The target is the flagellar protein FliT from Laribacter hongkongensis.

Target sequence: MAMSEPVHELHSVLRQLEAWLNSSGEDVSQLEAALTRYSEQAALLADLLEQDSVPADQLSGLAELHQRVFALMQSRHADLAHQLSSERQVTRIQRAYGG

Starting antibody Fv (H: heavy, L: light, each numbered sequentially; unprefixed residues are the target's): VH: QVQLVESGAEVKKPGSSVKVSCKASGGTLNKYAASWVRQAPGQGPEWMGGIIPLLRREKYAPKFQGRVTITADDFAGTVYMELSSLRSEDTAMYYCAKSSTMKINSPMDVWGKGTTVTVSS VL: QSVLTQPPSVSAAPGQKVTISCSGSSSNIGVGYVSWYQQLPGTAPKLLIYDNNKRPSGIPDRFSGSKSGTSATLGITGLQTGDEADYYCGTSDRSGTRQWVFGGGTKLTVL

Backbone model:
């Protein structure tokens, strides 16, 4: 198998987040669903890493994509506060991924 | 190559909490696991816990479970350690360190210079 | 007390060889990989050896490591006065919740 399923899913979620951030980003439910799916797949990957079941070379591409997406999120911080329907959602994003 | 710098030294009273930050430069920590290690004067290093920032996965040494919280800010490449209910025995040098992989219990190849936390009345 | 046992001190003259032992158990050294750290006075620990016997870039080959059963050994040849430091072994321990453990340390004196 070329890539572990959680690695593949995390790439997919991060590309979904990237697309959302590059658009108007008005659908908060889509953002929230993507973050939930990220959390679920991240937990699965962490368990596989504990078992030494993931080749290290599968992770560098994921880390690079993650860095790019969260840099994009950082640059949109003020806009995200206005686009989200509640202070709770902005605070959750800030706690999970920082400023 | 990634370099690590802890926040400045702290003097705290017993019963309080301390939060130390560890900032990465020359890269980020999202490819690695990071650990917090302390060293009391005249003693060996003591692993407190670690985190995989990309995955938000934390592990804590049983000795510190319930008093330590390790978190990460993915955007800034910063890892934090908060130790609560401080007592004089917590006086030590606190180091952050990274592994070369995303495995928490693995060798620590880059260390910060450390920061002192002093707990006194 | 420390899960990994090291002699408290060792000494030797410049140019000589010294070994530093690290004794553990089947739940740590027996199933895990050993790393070694050098701590010069007033500095942070520095990785010398990882995965039992591998050297990071920049570590001279007069530093070596080995593992047999539940014990590990750091070897240092051609001793220099700049090698005077504390040395720690480290590994993953699996006897309960997985954690990283260090040895109590060995002070190397170069006479």

All structures and binding effects here are computed estimates that only experiments could confirm.

Should H:T28S/I52V/R56G be adopted, the target is predicted to be held more weakly. Glycine gives up the packing and backbone hydrogen bond that H:R56 makes with A96, valine loses a glancing touch on L49, and the binder shifts. H:S28 brushes Q67 much as threonine does. The starting design remains the parent.

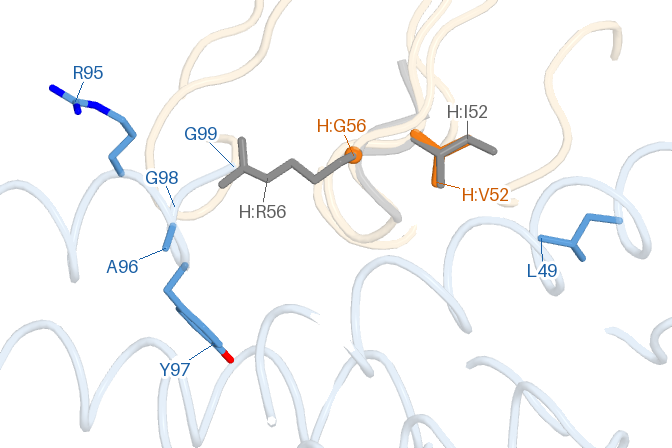
H:R56G and H:I52V near L49 and A96, with old side chains gray, new ones orange and target residues blue. Here and below, any dashes link polar atoms that lie close in one sampled model; some don't hold up in repeat predictions, and the text doesn't count them.

With H:L54F/L55A installed, the model expects a far inferior binder. In the parent, these leucines cover a largely nonpolar patch: H:L54 lies against L62 and H66, and H:L55 against A42, L45 and A46. The mutant has no reliable docking position, so it is only an inference that enlarging one and trimming the other spoils the fit.

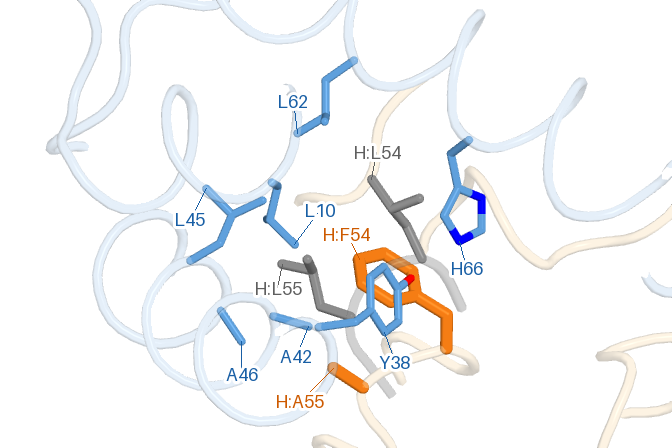
H:L54F/L55A beside A42, L45, A46, L62 and H66.

Next is H:N30V/K31L/L55W, and predicted affinity drops sharply, again without a trustworthy pose. Valine cannot reproduce the side-chain hydrogen bonding of H:N30, which engages H66 and the A63 backbone. Tryptophan may be too bulky for the H:L55 site, and H:K31, which rests on A63, changes too.

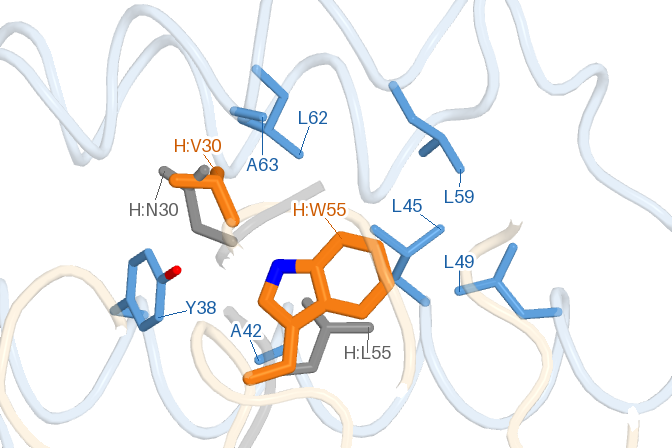
H:L55W and H:N30V, overlaid on the earlier design's pose, near L45, L49, L62 and A63.

Once H:L55A/K59E and L:R98L are introduced, the binder becomes much weaker in the model and cannot be placed with confidence. Both H:K59 and L:R98 contact E50 in the parent, so removing their positive charges and adding a negative one plausibly hurts. Alanine also offers little to fill the H:L55 site.

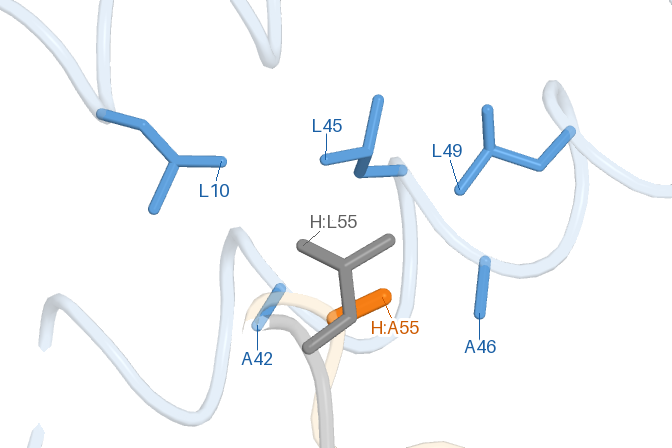
H:L55A facing A42, L45 and A46.

The H:K31Y/R56Y/R57S mutant is computed to bind more weakly than the parent. H:R57, in CDR-H2, lies across A46, hydrogen bonds to the A43 backbone and forms a salt bridge with D47. Serine only grazes A46, and H:Y56 only grazes A96. New hydrogen bonds from H:Y31 to Q67 and from CDR-H3 to E50 apparently cannot compensate.

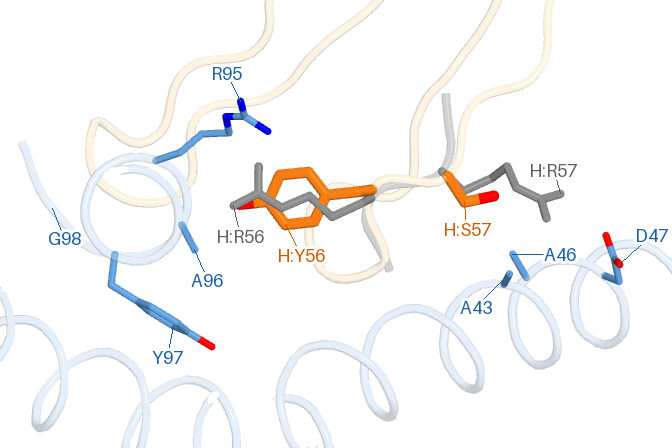
H:R56Y/R57S near A43, A46, D47 and A96.

For H:L54M/S100E, the predicted interface is better than the parent's. Methionine keeps the backbone hydrogen bond to Y38 and the packing on L62 and H66, and adds A63. Its flexible chain may follow this helix surface more closely. Position H:100 makes no lasting contact either way, though an indirect contribution is possible. This mutant becomes the parent.

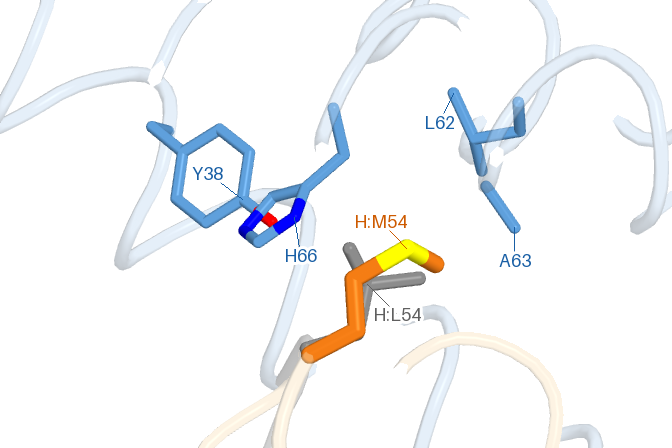
H:L54M among Y38, L62, A63 and H66.

Should H:T28L/I52V/K103S be adopted, the target is expected to be held about equally tightly. H:L28 now packs against Q67, while serine gives up the H:K103 salt bridge to D52 and valine loses the light touch on L49. Gains and losses may cancel, and the parent stays.

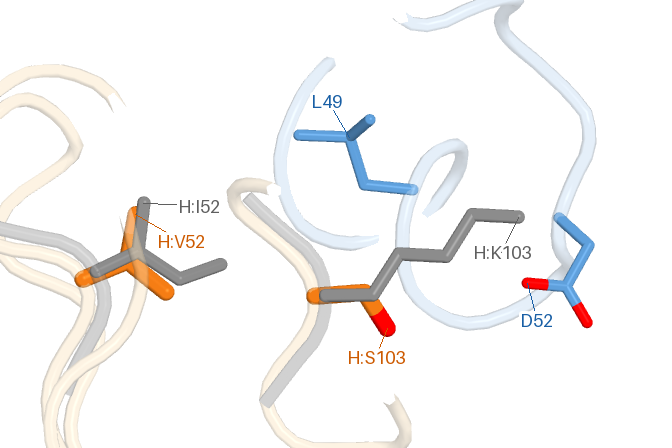
H:K103S and H:I52V near L49 and D52.

With H:N30Q/R57M/T101I installed, the prediction is a far inferior binder. Methionine still covers A46 but loses the A43 hydrogen bond and the salt bridges, which in this parent reach both D47 and E50. The longer H:Q30 keeps H66 but lets go of A63. Position H:101 has no steady contact before or after.

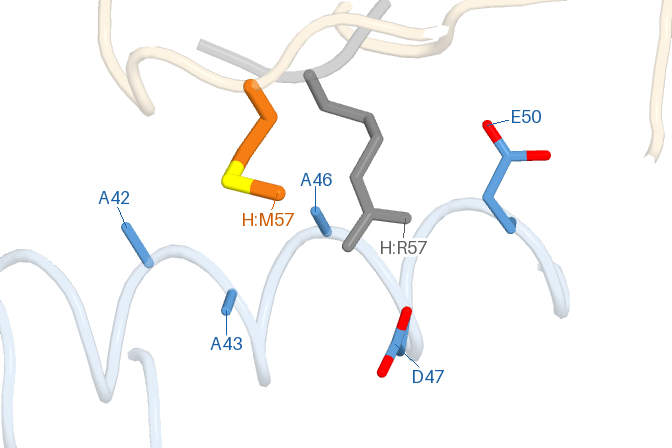
H:R57M beside A43, A46, D47 and E50.

Next come H:T28N and L:R98Y, and computed affinity is roughly maintained. Two marginal contacts firm up: asparagine hydrogen bonds to Q67, and tyrosine packs against E50. L:R94 also reaches the E50 backbone, but H:K31 leaves A63. Neither mutation is kept.

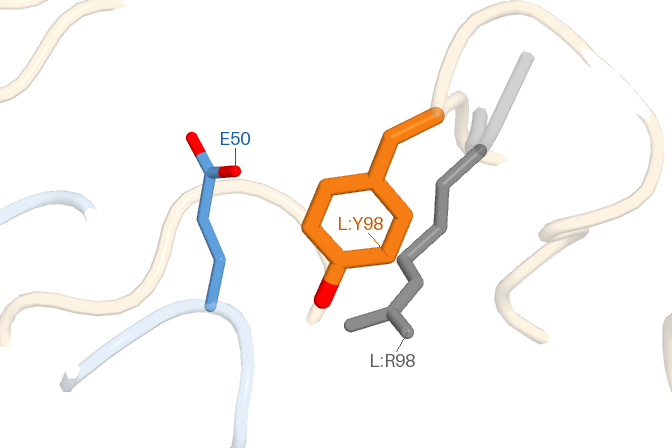
L:R98Y next to E50.

Once H:N30K/R57K is introduced, the binder is predicted to become much weaker. Lysine at H:57 keeps the charge and the A46 packing, yet makes none of arginine's polar contacts. That suggests the branched guanidinium group, able to donate several hydrogen bonds, matters beyond its charge. H:K30 also loses the hydrogen bonds to A63 and H66, so the cost may be shared.

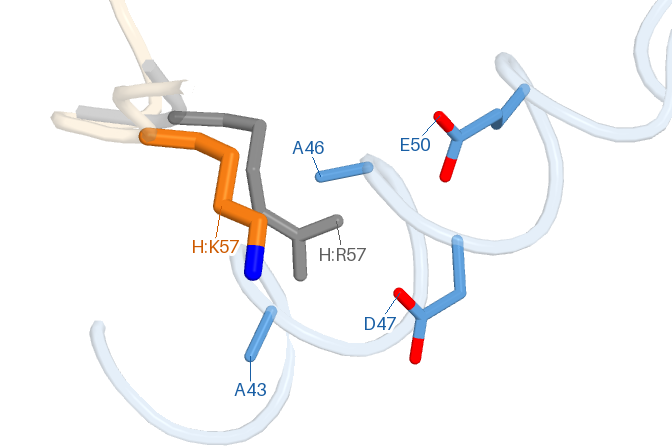
H:R57K near A43, A46, D47 and E50.

The H:N30L/K103R mutant binds more weakly than the parent in the model. Arginine retains the D52 salt bridge and adds packing on L49 and D52. Leucine sits against H66 and Q67 but cannot replace asparagine's hydrogen bonds, making it the likelier culprit.

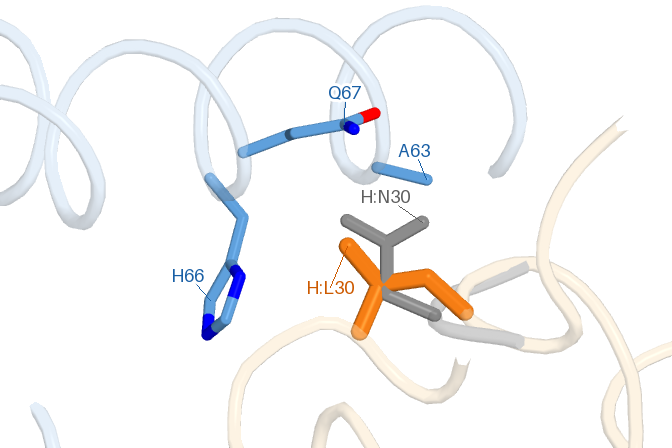
H:N30L beside A63, H66 and Q67.

For H:R57F with L:R94G, the computed interface is worse than the parent's. The ring covers A46 but offers nothing to the A43 backbone or the acidic D47 and E50. Glycine removes only a faint contact with D52, so H:R57F probably costs more.

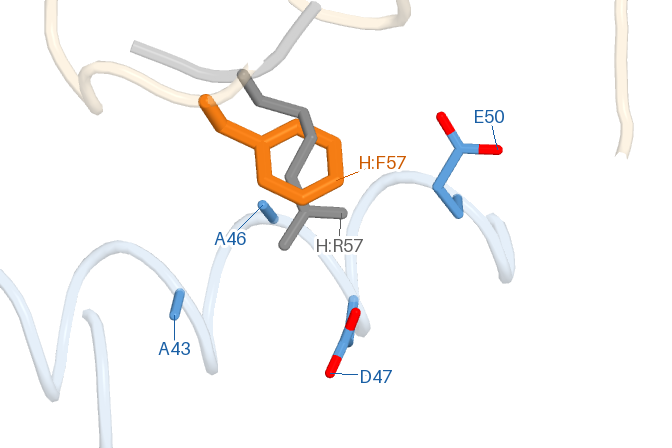
H:R57F near A43, A46, D47 and E50.

Should H:L55Y/R57F be adopted, the target is predicted to be held far more weakly. Tyrosine finds plenty to touch, including L45, L49, L62 and the L59 backbone, but the binder shifts. H:F57 moves onto L49 and E50, and H:N30 loses its hydrogen bonds. The drop exceeds that of the previous H:R57F mutant, suggesting that a large ring at H:55 fits only by displacing other contacts.

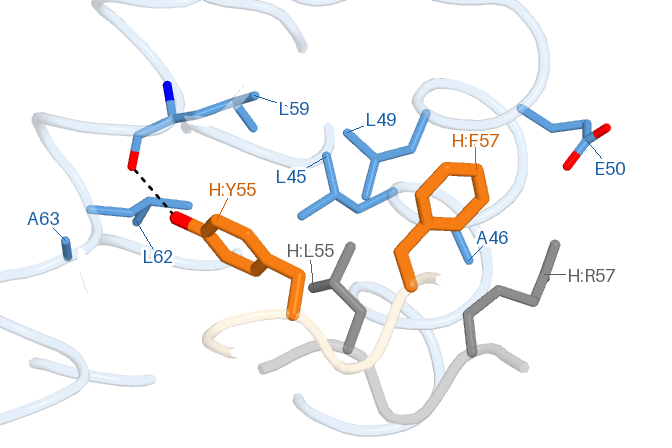
H:L55Y/R57F among L45, L49, E50, L59 and L62.

With H:N30D/R56S/R57D installed, the binder is expected to be inferior. H:D30 trades A63 and H66 for Q67, while H:D57 keeps only A46 and puts a negative charge near D47 and E50. Position H:56 is marginal before and after. The contacts do not explain why this charge reversal costs less than H:N30K/R57K.

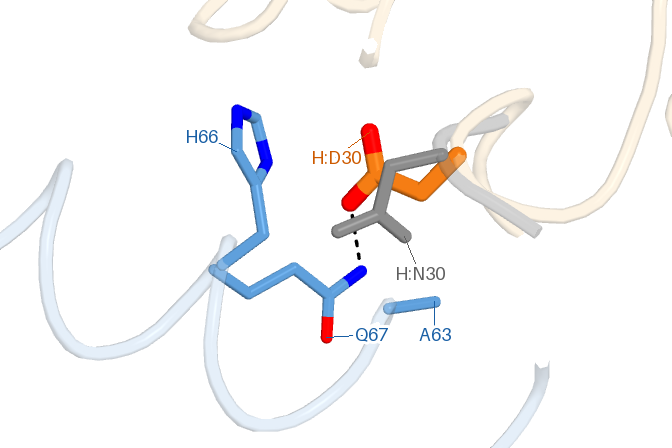
H:N30D near A63, H66 and Q67.

Next are H:R56A and L:Q99R/W100Y, and predicted affinity is about unchanged. In this parent H:R56 merely skims Y97, so alanine has little to lose, and neither light-chain position holds a steady contact. The parent is retained.

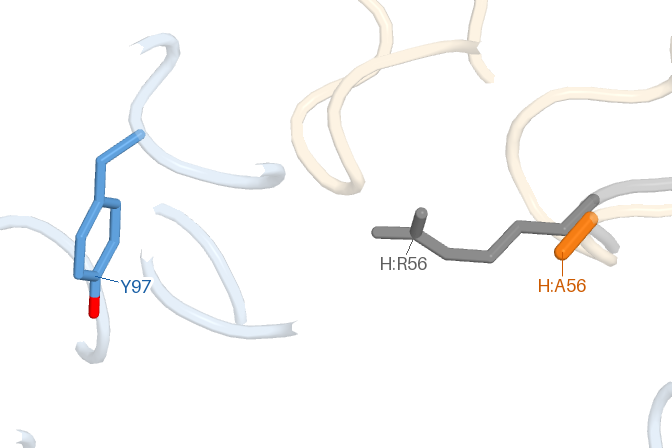
H:R56A near Y97.

Once H:R56A/K103Y and L:S95G are introduced, the binder becomes tighter in the model. Tyrosine replaces the D52 salt bridge with packing on L49 and D52 and a hydrogen bond to the V54 backbone. H:A56 just brushes A96, and L:G95 makes no steady contact. H:N30 swaps its A63 hydrogen bond for packing on Q67, and H:R57 loses its bridge to E50. Tyrosine is the likeliest source of the gain, though it is never tried alone. All three mutations are kept.

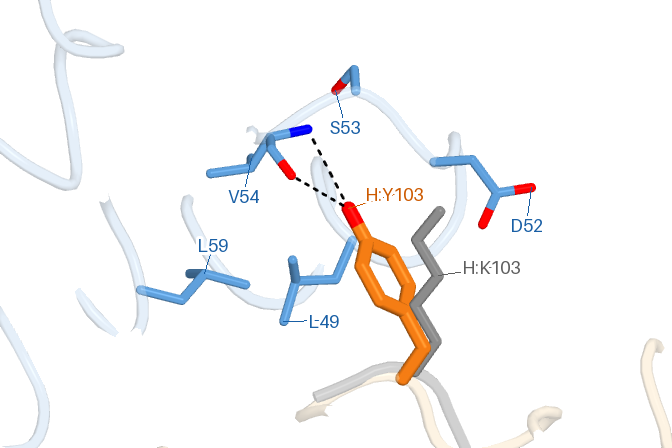
H:K103Y beside L49, D52 and V54.

The best design therefore carries H:L54M/R56A/S100E/K103Y and L:S95G, and is predicted to bind far better than the start, with a confidently modelled interface.

Final sequence: VH: QVQLVESGAEVKKPGSSVKVSCKASGGTLNKYAASWVRQAPGQGPEWMGGIIPMLAREKYAPKFQGRVTITADDFAGTVYMELSSLRSEDTAMYYCAKSETMYINSPMDVWGKGTTVTVSS VL: QSVLTQPPSVSAAPGQKVTISCSGSSSNIGVGYVSWYQQLPGTAPKLLIYDNNKRPSGIPDRFSGSKSGTSATLGITGLQTGDEADYYCGTSDRGGTRQWVFGGGTKLTVL

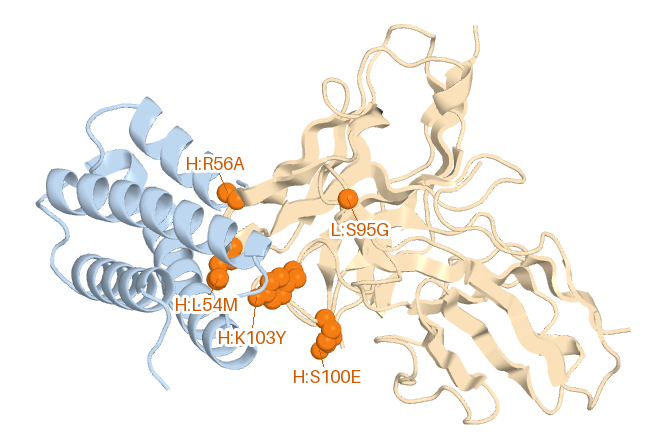
The final complex, with the target pale blue, the binder pale orange and side chains that differ from the start as orange spheres.

On this target, the predictions favor a nonpolar center bordered by specific polar contacts. That means leucine at H:55 against A42, L45 and A46, methionine at H:54 against L62, A63 and H66, and tyrosine at H:103 reaching L49, D52 and the V54 backbone. H:M102 on L49 and L59, and framework H:F75 on F70 and Q74, add packing but are untested.

The predictions also favor arginine at H:57 for A43 and D47, and asparagine at H:30 for H66. Every mutant replacing either fares worse, although each carries other changes. In the final model, H:K59 pairs with E50, and L:R94 and L:R98 pair with D52. Positions H:28 and H:56 look more forgiving. The changes to avoid are alanine or large aromatics at H:55, acidic side chains facing D47 and E50, and any substitute for H:R57, even lysine.